Biochemist: How does a nanobody grip a surface that mixes hydrophobic side chains with histidines and charged groups, where burying a polar atom costs it its water? That is the problem posed by this Rho-GAP domain-containing protein from Saprolegniaceae.

Target: MVLFEACFAPEPPASTCCIGAPYGTSHDLHIYYNYEAARFEVKGDAGRSLGAWNMNQHFNLPITHMPRTELRPYTERIPAVLVMLQHQFALHQGHVMPYIFRESPGKAARDRAIAAINSGTFRGADVDDVRIVADLIKVWFRELPTPLLHRVSMAAMDKFVHSEGTALPDLDPTEHAILLWLADLLLHVASAEKSNHMGIEQLSIILAPNLIRLDTPNPMVAVAASKASVDFLRHFLLERRKELAA

Starting nanobody: QVQLQESGGGLVQAGGSLRLSCAASGGIFATSNMAWFRQAPGKAREFAAGISYDGSSTDYEDSVKGRFTISRDNAKNTMYLQMNSLKPEDTAVYYCAAGDGLLIGLYRAQKWYAYWGKGTQVTVSS

Folding the sequences together gives this model.
């Protein structure tokens, strides 16, 4: 079990935040991920770095309470922690790791990684098992207070599957961009299936449960919802793959 | 801040060779797929060649396949384009492009590349 310090949940009070630099100029601050330094930083209006940004909680927050950063080709900003995890995943060749996303790392190593992320001391050189990075991506989705696909009913999932991708469900633009981000990462992993044994079908099975919450006591409804989410994600990946190939 | 700088362009006679270089700074090179685009006079900027971040995959536009070779040296943060058997229709400004580290597949559309150099002129005379 991963334990987070819950010391950053609400937005900082105006009296103590960036306006608390009593100057009211903090509305122009921008959080971004510095790939060279492997850390979050703050920029002002002139584009000059104002220094490192530390946030002691990157998990179990509403998406609207997280720093987000621009990442092409997405039209909405992506949570900065996902950008950092993606960077580490690429640096450590996660896409060729056998059974990536399916096999979990040791709990102690995962707990240390989360603590380092929350303290701003997480370094690429400290990652000795890329399965930790993959697991943290799953944890991020699973721990969202509101699941990513919360707006998507089973009926909407079924309609999407049977429409051959033309009946995309009603998604918040930011939630849609994050789903596209996940799809692109999973398609990268699937492209190396011969090495990692993780194709679109297996990845959909492993990842879809992290995108929904089964809060029904009825096991028949729970099984149906789980199957619908897997079918939805699989078809979402297939349609995205066609888009990327065009 | 990510910056890309092309070099190696110039004037060459048909049948000749040039080698273009793209030096990257800003810490993104090792995790970015990269590409060369080119823009002939009066034409849209078009994909010429691409290479994955680890160098394991390459892609070439049909008109340059067999004549151009893309490569990268991640230790030097530099991508190369070796251009052989040059033709007058290869005359263009050549641009280095890099993704944001999420561009995992090699894609030809410009929208997948976040960072661009200023370009280097290649002129192939008859």

Structural biologist: The site is mostly helical, with adjoining loops. Every structure and outcome here comes from computation, not measurement.

Biochemist: Does the candidate with binder substitutions Tyr107→Lys + Trp112→Lys bind more tightly than the starting design?

Structural biologist: No, predicted binding is far weaker. Both CDR3 rings originally rest against target Leu244, and Trp112 also meets target Pro73. With the lysines, no reliable pose emerges. Charges plausibly suit this nonpolar patch poorly.

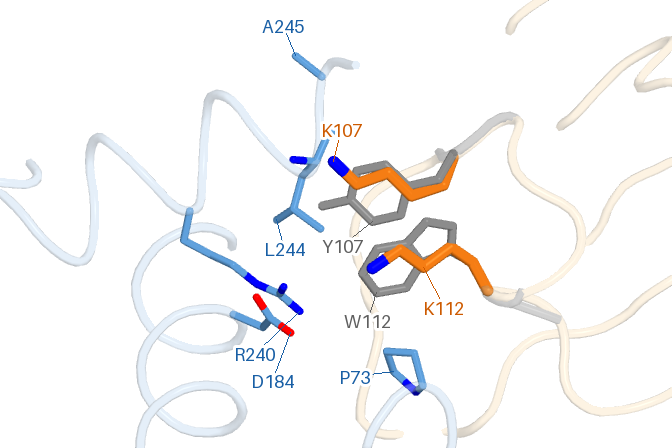
Tyr107→Lys + Trp112→Lys overlaid on the earlier pose, with old side chains gray, new ones orange, and target residues, including Pro73 and Leu244, blue. Only one of the repeated predictions is pictured each time, with dashes for its possible hydrogen bonds; the discussion ignores those that don't recur across predictions.

Biochemist: Is binding lost with Gly27→Tyr + Ile104→Val?

Structural biologist: Yes, predicted binding declines. Gly27 in CDR1 grazes target Tyr35 and Glu36, while Ile104 in CDR3 lies against target Asp184. The candidate cannot be placed confidently, so the cause is unclear.

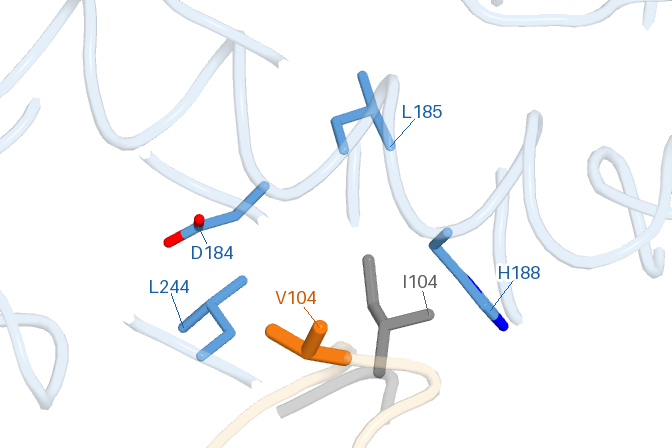
Ile104→Val beside target Asp184, Leu185 and His188.

Biochemist: Thr31→Phe + Lys111→His would impair recognition. True?

Structural biologist: True, and severely, in the prediction. Thr31 in CDR1 nestles against target His87, Ala90 and Leu91, whereas Lys111 in CDR3 only brushes target Arg72 and Pro73. Phenylalanine may be too bulky, but there is no dependable pose to check.

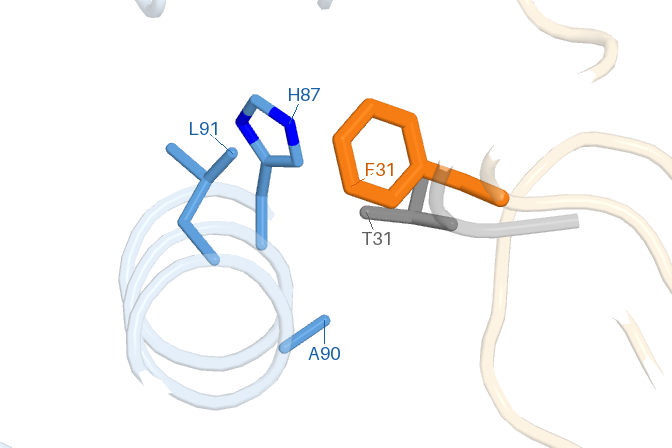
Thr31→Phe beside target His87, Ala90 and Leu91.

Biochemist: Is Tyr53→Pro affinity-enhancing, affinity-reducing or neutral?

Structural biologist: Affinity-reducing, as modelled. This CDR2 tyrosine hydrogen-bonds to target His95 and His188 and leans on the latter. Proline has neither hydroxyl nor aromatic ring, which may explain why its pose is uncertain.

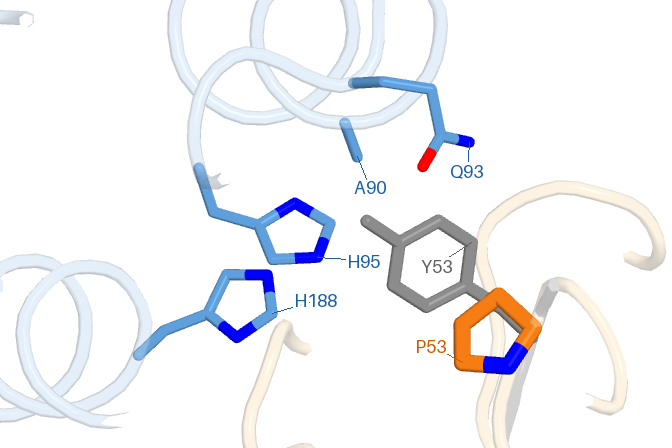
Tyr53→Pro overlaid on the earlier pose, near target His95 and His188.

Biochemist: Stronger or weaker with Asp54→Leu + Leu102→Trp?

Structural biologist: Much weaker, by prediction. Asp54 in CDR2 skims target Gln93 and His95, and Leu102 in CDR3 contacts target Leu71 and Gln86. No convincing pose results, and neither substitution can be blamed alone.

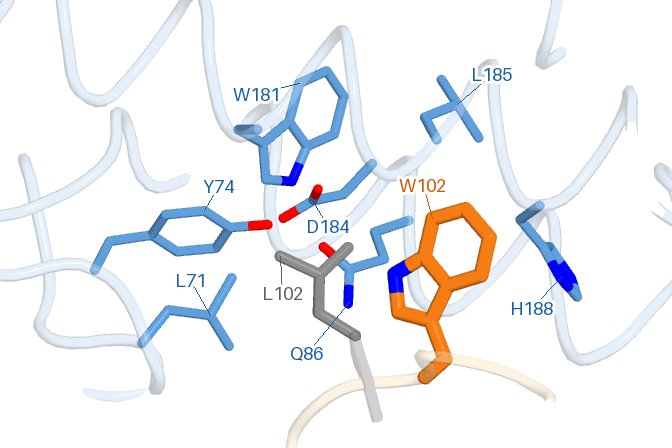
Leu102→Trp among target Leu71, Gln86, Trp181 and His188.

Biochemist: What would you expect Tyr53→Asp to do to binding?

Structural biologist: Probably weaken it greatly. No trustworthy pose is predicted. Aspartate can accept hydrogen bonds, but presumably lacks the reach and ring surface that tyrosine offers target His95 and His188.

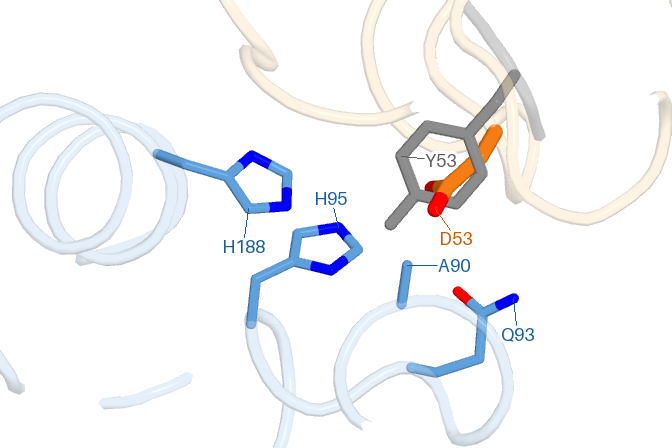
Tyr53→Asp near target Ala90, His95 and His188.

Biochemist: Does Leu102→Phe + Ala114→Gly bind more tightly?

Structural biologist: Yes, it is predicted to, and it becomes the current lead. Binder residue 102 keeps target Gln86 and trades Leu71 for Ala90 and His188, while residue 114, also in CDR3, eases off target Arg72. Binder Tyr53 gains contact with target Ala90, and binder Asp54 hydrogen-bonds to target His95. The ring may fill the space between helices better, though the substitutions are not separated.

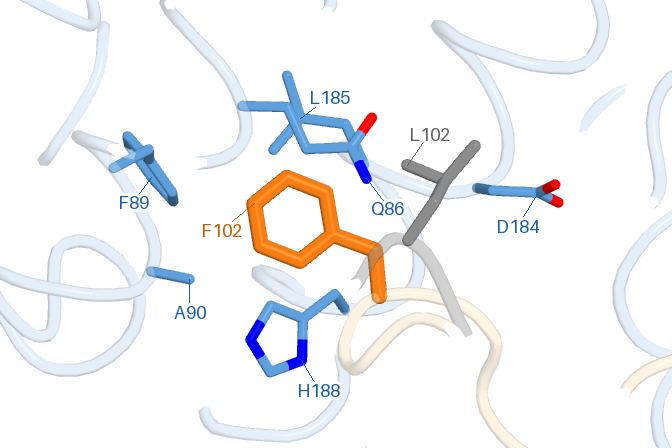
Leu102→Phe near target Gln86, Ala90 and His188, with the old binder overlaid on the new pose.

Biochemist: Is binding lost with Asp100→Asn?

Structural biologist: No, a large gain is predicted, and the substitution is kept. In CDR3, Asp100 only grazes target Arg72 by now, whereas Asn100 hydrogen-bonds to target Gln86. The pose shifts, bringing binder Leu103 onto target Leu244 and binder Tyr115 onto target Arg72. A neutral amide can both donate and accept hydrogen bonds, and is probably cheaper to bury.

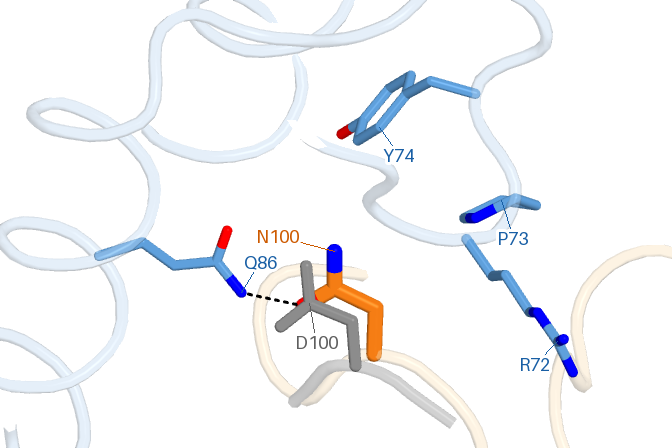
Asp100→Asn with target Arg72, Tyr74 and Gln86.

Biochemist: Thr31→Ile + Asn100→Tyr would impair recognition. True?

Structural biologist: True, predicted recognition suffers badly. Ile31 keeps target His87 and Ala90 but swaps Leu91 for Tyr35. Tyr100 lies against target Leu71 and Arg72, giving up the Gln86 hydrogen bond. The new packing may not repay that loss.

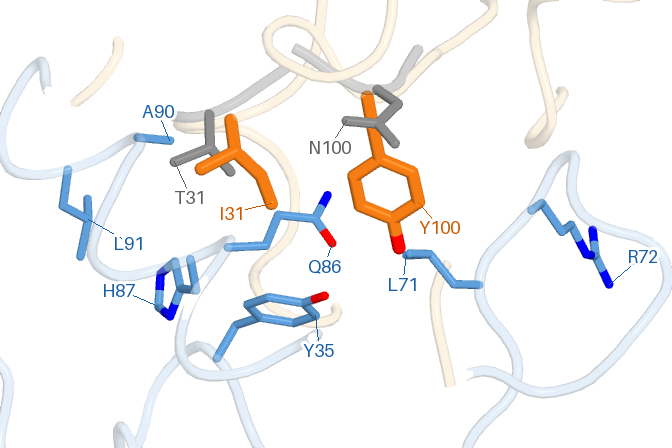
Thr31→Ile + Asn100→Tyr with target Tyr35, Arg72, Gln86 and His87.

Biochemist: How would you classify Ile104→Tyr + Tyr115→Gln?

Structural biologist: Strongly affinity-reducing, in the model. Binder residue 104 retains target Ser191 and Arg241 but loses Leu187 and His188, and residue 115 in CDR3 lets go of target Arg72. Binder Tyr53 also loses its bond to target His188. Any of these losses could contribute.

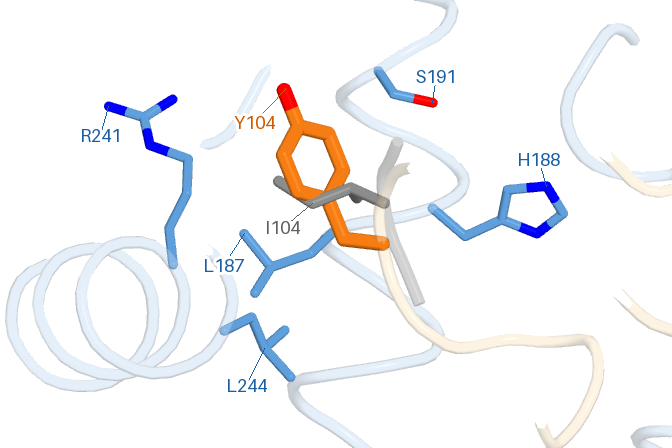
Ile104→Tyr near target His188, Ser191 and Arg241.

Biochemist: Stronger or weaker with Thr31→Ala + Leu103→Val?

Structural biologist: Weaker, as computed. Ala31 loses target Leu91 and scarcely reaches His87 and Ala90, while Val103 in CDR3 preserves leucine's contacts with target Asp184 and Leu244. That points tentatively to lost packing at binder position 31.

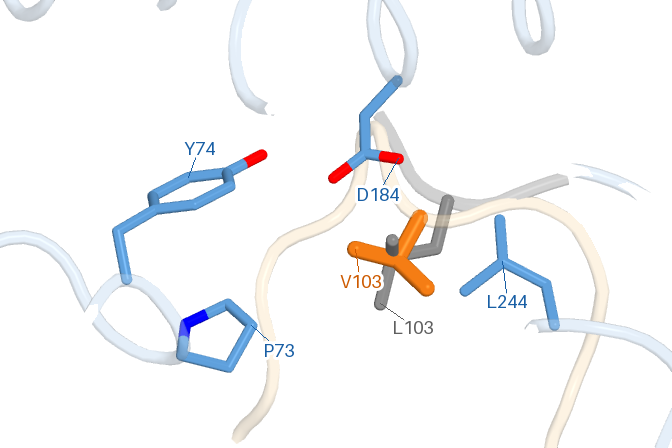
Leu103→Val beside target Pro73, Asp184 and Leu244.

Biochemist: What should Gly101→Pro + Ile104→Thr do to binding?

Structural biologist: The expectation is stronger binding, so both join the current lead. Gly101 in CDR3 merely brushes target His188, whereas proline sits against target Gln86 and Ala90 and may stiffen the loop. Thr104 gives up most of isoleucine's packing. Binder Thr31 gains a hydrogen bond to target His87, though binder Trp112 leaves target Pro73. The credit belongs to the pair.

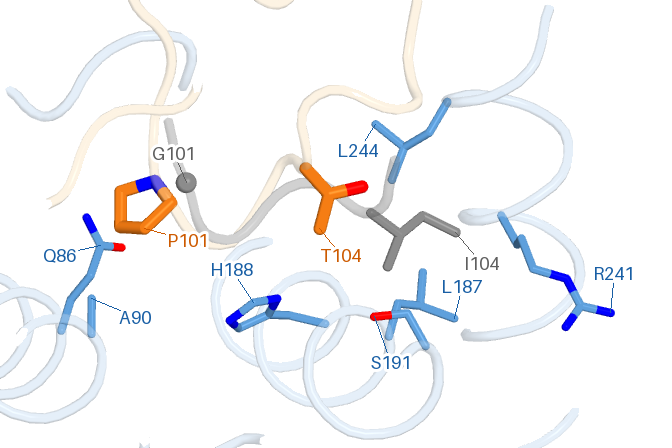
Gly101→Pro + Ile104→Thr with target Gln86, Ala90, His188 and Ser191.

Biochemist: Does Tyr53→Asn + Trp112→Lys bind more tightly than the current lead?

Structural biologist: No, modelled binding is far weaker. Asn53 holds neither target His95 nor His188. Lys112 keeps tryptophan's packing and backbone hydrogen bond at target Leu244, but loses Arg240 and Glu243. Both rings seem to supply surface that their replacements cannot.

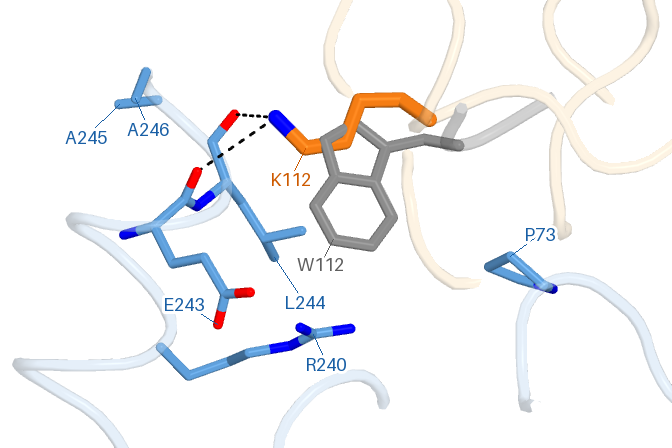
Trp112→Lys beside target Arg240, Glu243 and Leu244.

Biochemist: Is binding lost with Tyr107→Trp + Gly114→Val?

Structural biologist: Yes, it is predicted to decline. Trp107 loses tyrosine's hold on target Leu244 and Ala245. Val114 touches target Arg72 but lacks glycine's backbone hydrogen bond to it, and binder Asn100 and Pro101 lose their grip on target Gln86. The added bulk may displace CDR3.

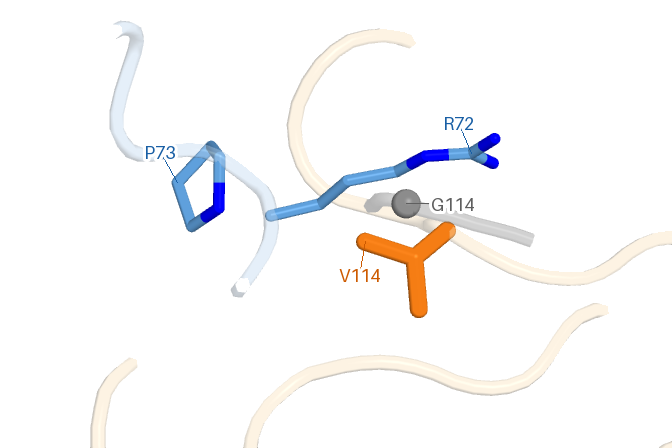
Gly114→Val beside target Arg72 and Pro73.

Biochemist: Phe102→Met + Tyr107→Met would impair recognition. True?

Structural biologist: Not true; predicted recognition stays about level, and the current lead stands. Phe102 by now contacts target Gln86, Phe89, Trp181, Asp184, Leu185 and His188, and methionine keeps all but Trp181. Met107 retains target Leu244 while losing Ala245. Flexible hydrophobic chains apparently can stand in for these rings.

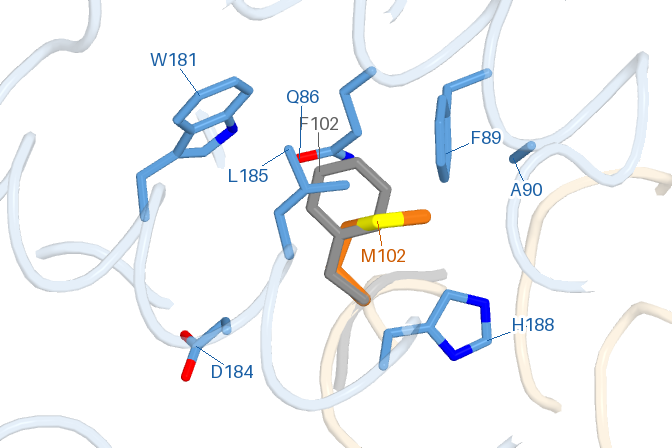
Phe102→Met among target Phe89, Trp181, Leu185 and His188.

Biochemist: Is Gly27→Tyr + Leu103→Asp enhancing, reducing or neutral?

Structural biologist: It sharply reduces predicted affinity, and the pose changes. Unlike glycine, Tyr27 presses against target Tyr35 and Glu36, hydrogen-bonding to His87 and the Tyr35 backbone. But Asp103 abandons leucine's contacts with target Pro73, Asp184 and Leu244, and only skims Arg72. Repulsion from target Asp184 is one possible cause.

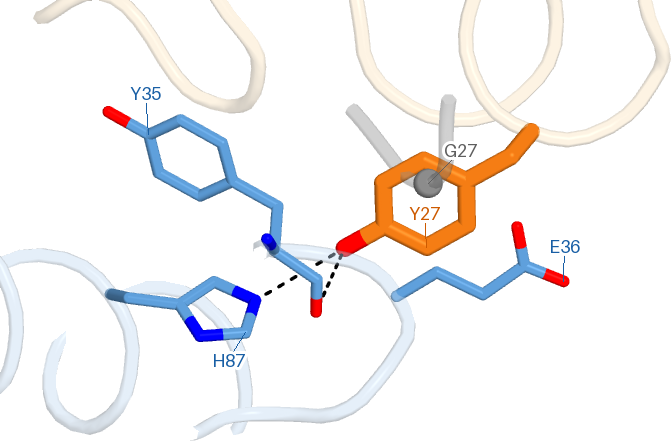
Gly27→Tyr with target Tyr35, Glu36 and His87.

Biochemist: What would you expect from Asn100→Met?

Structural biologist: Much weaker predicted binding. Methionine lies against target Leu71, Pro73 and Tyr74 instead of bonding to Gln86, and binder Thr31 and Asp54 lose their hydrogen bonds to target histidines. This suggests that a well-placed amide matters more here than extra hydrophobic contact.

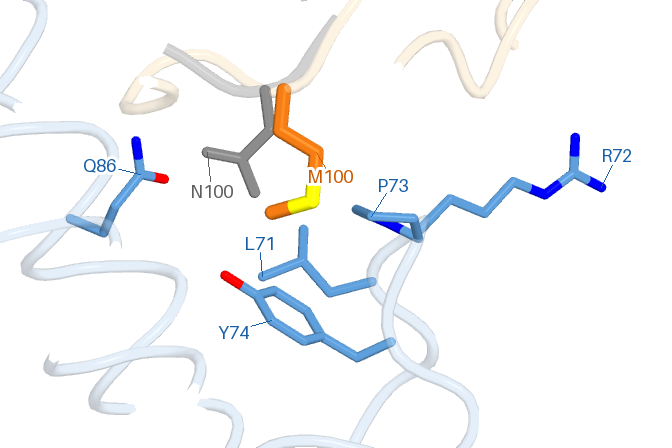
Asn100→Met with target Leu71, Pro73, Tyr74 and Gln86.

Biochemist: Which design comes out best overall?

Structural biologist: The one carrying Asp100→Asn + Gly101→Pro + Leu102→Phe + Ile104→Thr + Ala114→Gly. It is predicted to bind far better than the start, with a confidently modelled interface.

Final nanobody: QVQLQESGGGLVQAGGSLRLSCAASGGIFATSNMAWFRQAPGKAREFAAGISYDGSSTDYEDSVKGRFTISRDNAKNTMYLQMNSLKPEDTAVYYCAAGNPFLTGLYRAQKWYGYWGKGTQVTVSS

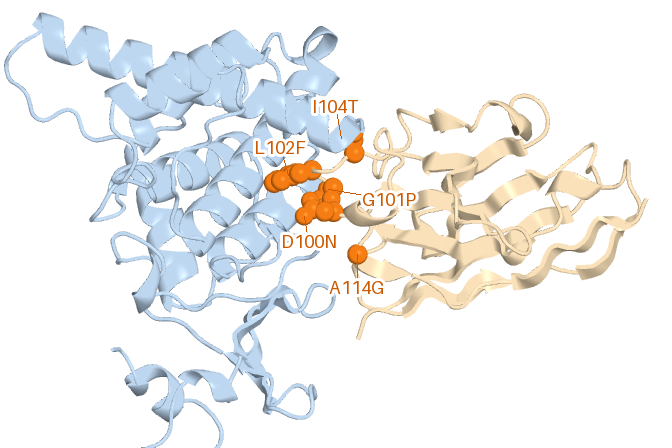
The whole final complex, with the target pale blue, the binder pale orange, and side chains that differ from the start as orange spheres.

Biochemist: So what does this target want from a binder?

Structural biologist: The predictions favor a CDR3 with a neutral amide at 100 for target Gln86, followed by a hydrophobic stretch: proline at 101, phenylalanine or perhaps methionine at 102 between the helices, and leucine at 103. Binder Leu103, Tyr107 and Trp112 surround target Leu244, while binder Gly114 and Tyr115 hold target Arg72. In the other loops, they favor a compact threonine at 31 beside target His87, and tyrosine at 53 bridging target His95 and His188.

They disfavor aspartate or methionine at binder position 100 and proline or aspartate at 53. Less certainly, since these come from paired substitutions, they disfavor charges at 103, 107 and 112, and extra bulk at 27, 31 and 114. New contacts seldom seem to pay when they cost the hydrogen bonds to target Gln86 and the histidines.